Designing a minibinder against a YpdA family reductase

How does a small helical protein cover exposed aromatic side chains when acidic and basic groups lie right beside them? This site on the target, a YpdA family putative bacillithiol disulfide reductase, combines loops bearing tyrosine, phenylalanine and tryptophan with helices rich in charge.

Target sequence: MERKRGKQGILFRPFILSSIRPFALSSFPLSPGVPLYDIIIIGAGPAGLSAAYAARNAGLNYLVIERGCIVHTIYQFPTGMTFYSTPELISLGDVPMIVQSQKPTREEALNYYLKFVETQHLNIHTYEEVRSVTGHDGDFTIQSISQTTGEQAHRTRKVIIATGAFDQASTLNIPGEELPKVHHYFKEAHPFFNRDVLVIGGKSSAVETALSLYRAGARVTMSYRRSKFTGIKYWVFPDLENRIKEGSITALMNSTTKEIRPAEVVLHVAGQDRTIPNDFVFCMIGHEPDVQFLNSVGVQVRPEDRRPIYNPDTFETDTQGIYIIGVITAGNVSSETFIENSRMHGPKVVEHIKSLIC

Starting binder, 85 residues: NPMVEKIKELAEDLQEQMDAFLLADEKEHEEAKEKAIEAQEKLDKAMEEFYKKYGDNEELKQQIFEIMEPIEDPLQNFDDWQKLQ

Every structure here is computed, and every binding outcome is inferred from those models rather than measured. Each round mutates the running best, which is initially the starting binder.

1. What does L43R+F78I do? Predicted binding is much weaker, so the starting binder stays. L43 in binder helix 2 originally rests against target Y234, and F78 in helix 3 against target Y84. The variant cannot be placed reliably. Disturbed packing against either tyrosine could be responsible.

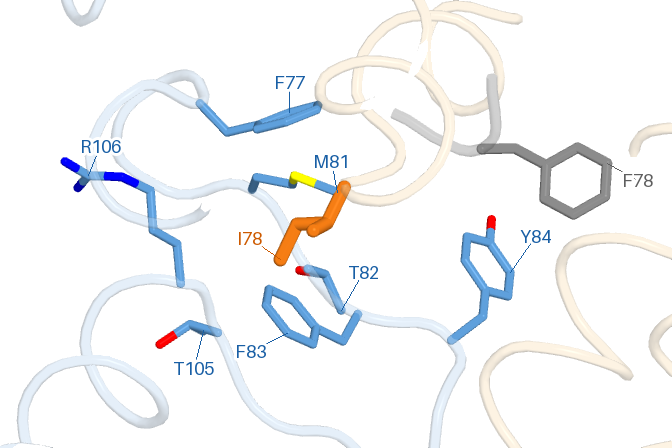
F78I is overlaid on the earlier pose near target F83 and Y84, with the old side chain gray, the new one orange and target residues blue. Dashes in these pictures mark polar contacts in a single prediction; a bond that most other predictions lack is treated as absent in the text.

2. How does F65L+Q76V fare? The pair is predicted to be strongly deleterious and is dropped. In helix 3, F65 covers target P238 and D239, while Q76 hydrogen-bonds to target E208 and W235. Leucine offers less surface and valine's side chain cannot hydrogen-bond, but without a dependable model of the variant, both explanations are tentative.

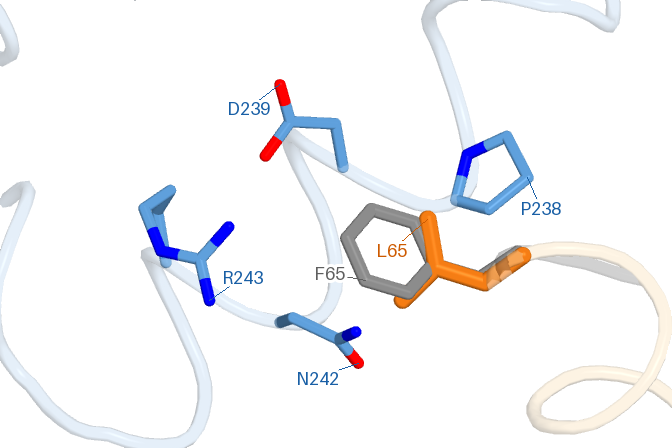
F65L is laid onto the earlier pose beside target P238, D239 and N242.

3. What about F78Y+D80Y? Predicted binding falls sharply, and neither mutation is kept. Beforehand, these helix 3 residues meet a target loop, F78 at target Y84 and D80 at target F77 and M81. No convincing complex emerges afterward; the added hydroxyl at 78 or the ring at 80 may fit poorly.

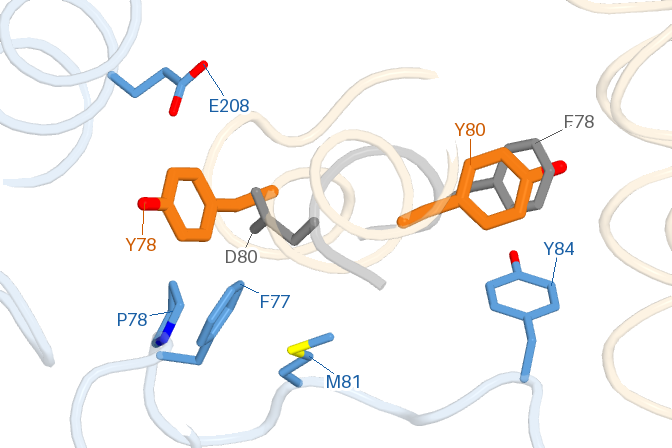
F78Y+D80Y is superimposed on the earlier pose near target F77, M81 and Y84.

4. What follows from E72Q? It is predicted to be beneficial and joins the running best. E72 in helix 3 lies against target W235 and D239, putting two negative charges close together. Glutamine keeps that packing and hydrogen-bonds to target D239. Exchanging repulsion for a bond probably explains the gain, even though binder Q85 loses contact with target V327.

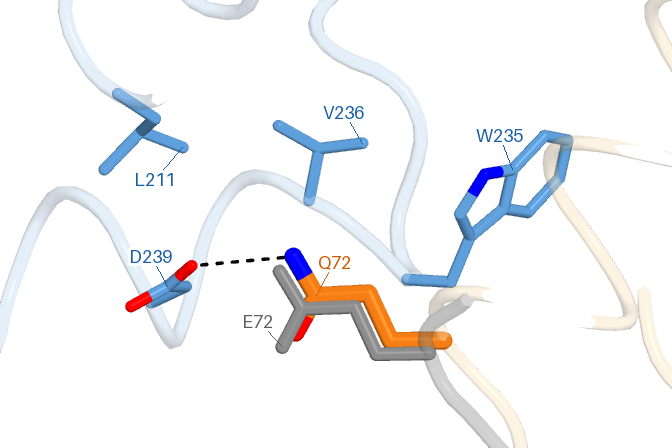
E72Q is shown with target W235, V236 and D239.

5. How does E26N compare? It is predicted to be neutral and is not adopted. E26 in helix 2 touches the similarly charged target E88, whereas asparagine contacts and hydrogen-bonds to target T86 and E88. The chemistry looks better, so the contacts do not explain the unchanged result.

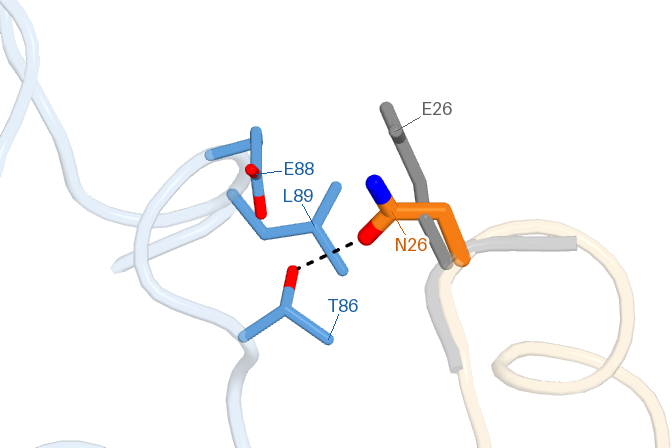
E26N appears beside target T86, E88 and L89.

6. What happens with E58L+L75Y? Predicted binding is far weaker, and the running best stands. In helix 3, E58 forms a salt bridge with target K245, and L75 nestles against target Y234 and W235. The variant's placement is uncertain. Losing the bridge, crowding the aromatic pair, or both could account for the decline.

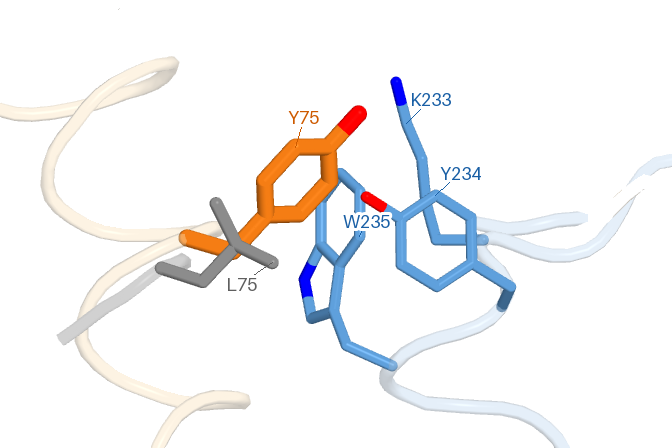
L75Y is overlaid on the earlier pose near target K233, Y234 and W235.

7. Does D79E change anything? It is predicted to be deleterious, so aspartate stays. D79 in helix 3 pairs with the charge of target K233 and touches target W235; the longer glutamate keeps only the salt bridge. Binder L43 and D44 also lose target Y234, while binder Y51 gains it and binder M47 reaches target W235. One extra methylene seems to shift the fit around this loop.

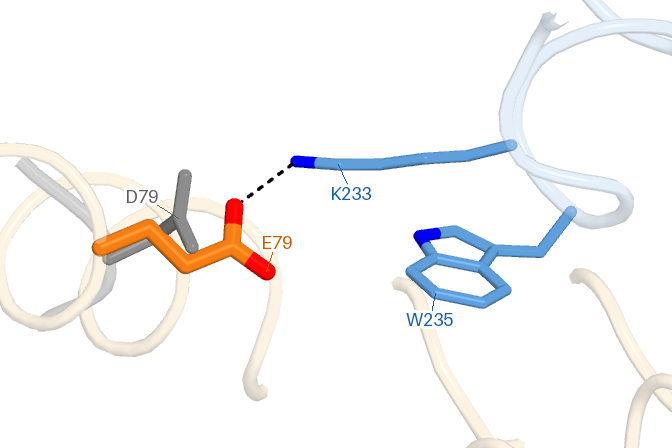
D79E is shown with target K233 and W235.

8. What comes of A24L? A large loss of binding is predicted, and the mutation is discarded. A24 sits in a binder loop, just grazing target T86 and K103. Leucine may be too bulky there or may reshape the loop, though no trustworthy structure shows which.

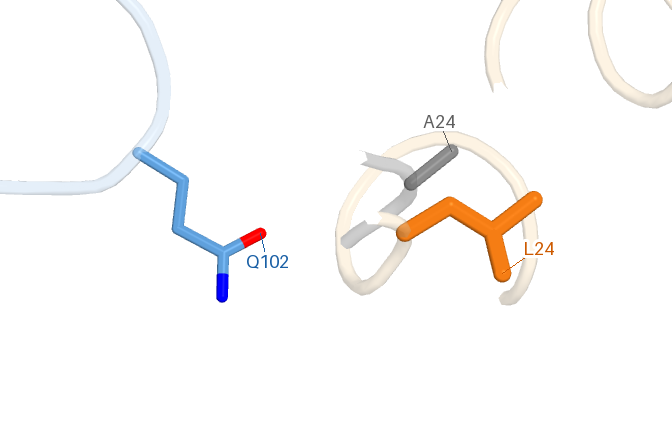
A24L is laid onto the earlier pose beside target Q102.

9. And E69F+D80N? Predicted binding is much stronger, and both mutations enter the running best. In helix 3, E69 has no lasting target partner, whereas phenylalanine lies against target R215 and D239. N80 keeps the aspartate's contacts with target F77 and M81. New packing and the removal of two negative charges may each help, but neither mutation is tested alone.

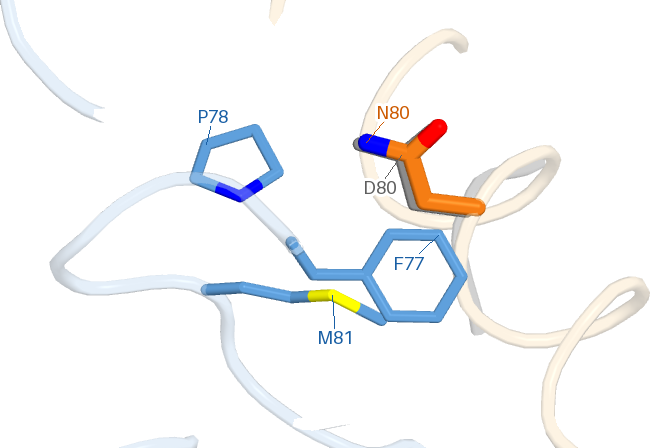
D80N appears with target F77, P78 and M81.

10. Where does H29A+Q76S lead? It is predicted to be highly deleterious and is set aside. H29 in helix 2 touches target L89 and hydrogen-bonds to target E340; Q76 bonds to target E208 and W235. The variant has no reliable bound arrangement. Shorter side chains plausibly fall short of these partners, consistent with round 2, although a second mutation clouds both results.

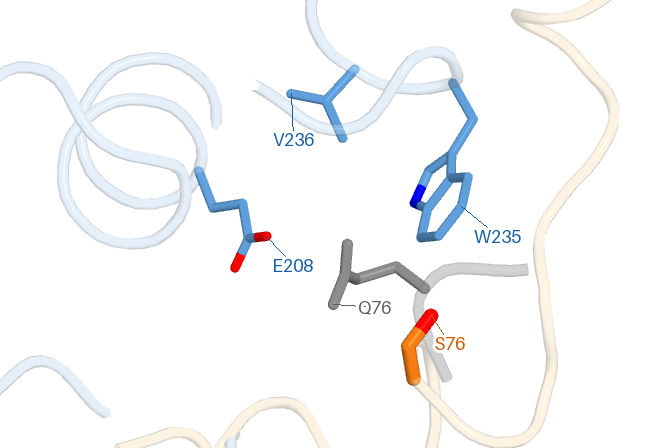
Q76S is superimposed on the earlier pose near target E208, W235 and V236.

11. What is the effect of M18K? Predicted binding weakens greatly, so methionine remains. M18 in helix 1 leans on target Y84, as do several other nonpolar binder residues. The lysine variant cannot be positioned with confidence, perhaps because burying a charge in that cluster is costly.

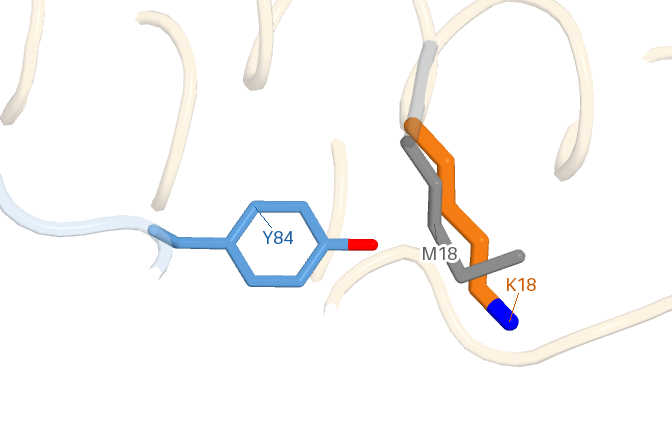
M18K is overlaid on the earlier pose beside target Y84.

12. How does I64S turn out? Predicted binding is weaker, and isoleucine is retained. I64 in helix 3 only brushes target P238, and serine makes no persistent contact. Binder F69 and Q72 also stop packing against target D239, suggesting that isoleucine helps seat this stretch of helix.

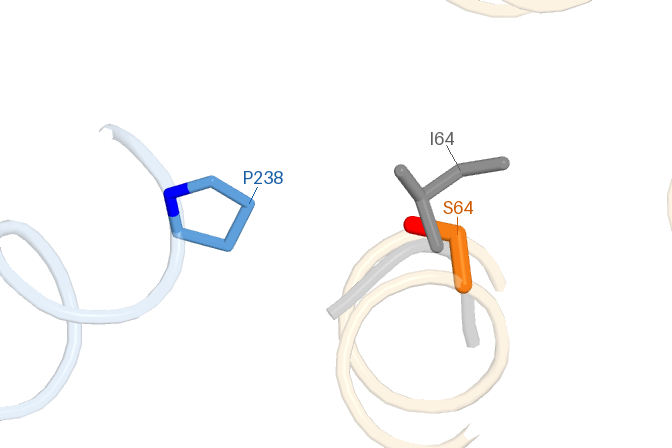
I64S is shown near target P238.

13. What does F21W bring? The mutation is predicted to be strongly deleterious and goes no further. F21 in helix 1 presses against target Y84 and makes a backbone hydrogen bond with target K103. Tryptophan yields no credible complex, possibly because its larger ring overfills the space.

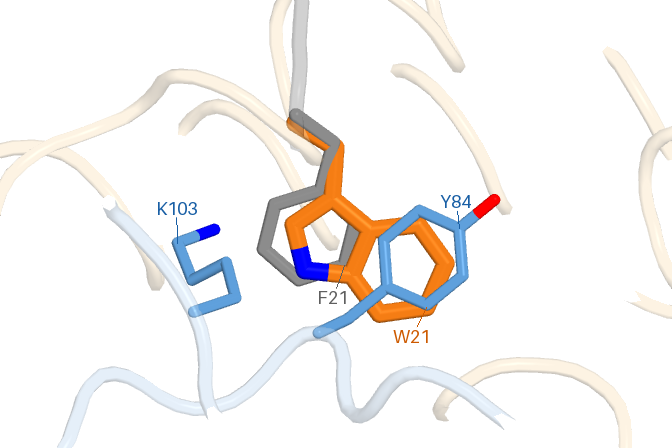
F21W is laid onto the earlier pose with target Y84 and K103.

14. What about L23K+L75M? Predicted binding is about the same, leaving the running best unchanged. Position 23 in helix 1 skims target Q102 and K103 with either side chain. M75 preserves leucine's packing against target Y234 and W235, and binder L84 picks up target I74. Flexible methionine apparently fills much the same role as leucine.

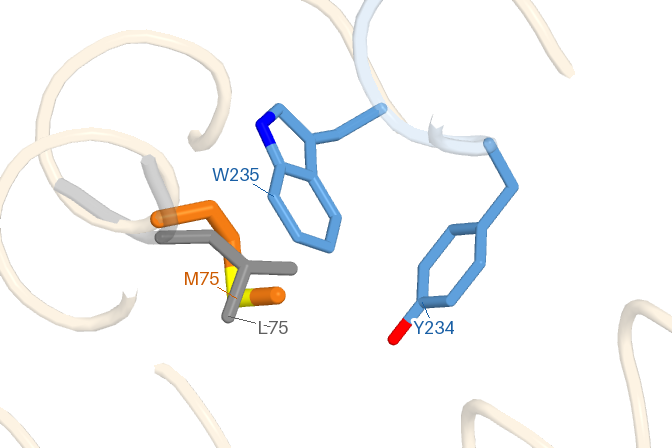
L75M appears beside target Y234 and W235.

15. Does Q85M make a difference? It is predicted to be neutral and is not carried forward. The binder's terminal Q85 hydrogen-bonds to target T73 and touches target G164 and V327; methionine instead meets target I339. One set of contacts may simply offset the other.

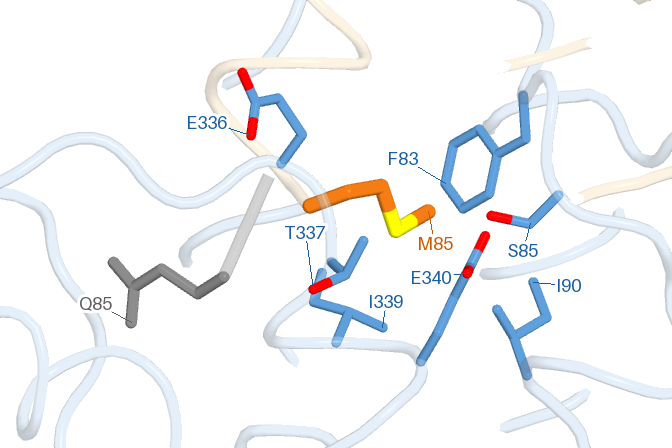
Q85M is shown with the old binder laid onto the new pose, near target T337, I339 and E340.

The overall best is the round 9 design, E69F+E72Q+D80N, with much stronger predicted binding than the start and a confidently modelled interface.

Final sequence: NPMVEKIKELAEDLQEQMDAFLLADEKEHEEAKEKAIEAQEKLDKAMEEFYKKYGDNEELKQQIFEIMFPIQDPLQNFDNWQKLQ

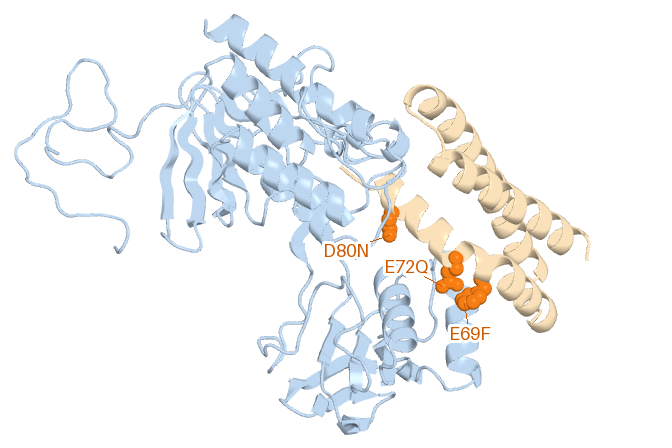
The final complex shows the target in pale blue and the binder in pale orange, with the E69F+E72Q+D80N side chains as orange spheres.

What does this target want from a binder? The predictions favor close packing around two aromatic patches. Binder M18, F21, L22, F78 and W81 surround target Y84, while binder L43, M47, M68 and L75 cover the patch formed by target Y234 and W235. Methionine also appears acceptable at 75.

Along binder helix 3, they favor a neutral amide at 72 facing target D239, the shorter acid at 79 facing target K233, and isoleucine over serine at 64. Phenylalanine at 69 and asparagine at 80 are favored as a pair. Binder H29, E58, F65 and Q76 look worth preserving, though that evidence, like that for L43 and F78, comes only from paired mutations.

The predictions argue against lysine at 18, extra bulk at 21 or 24 and, less certainly, tyrosine at 75, 78 or 80. They favor matching size as well as charge, and as position 26 shows, they do not reward every new hydrogen bond.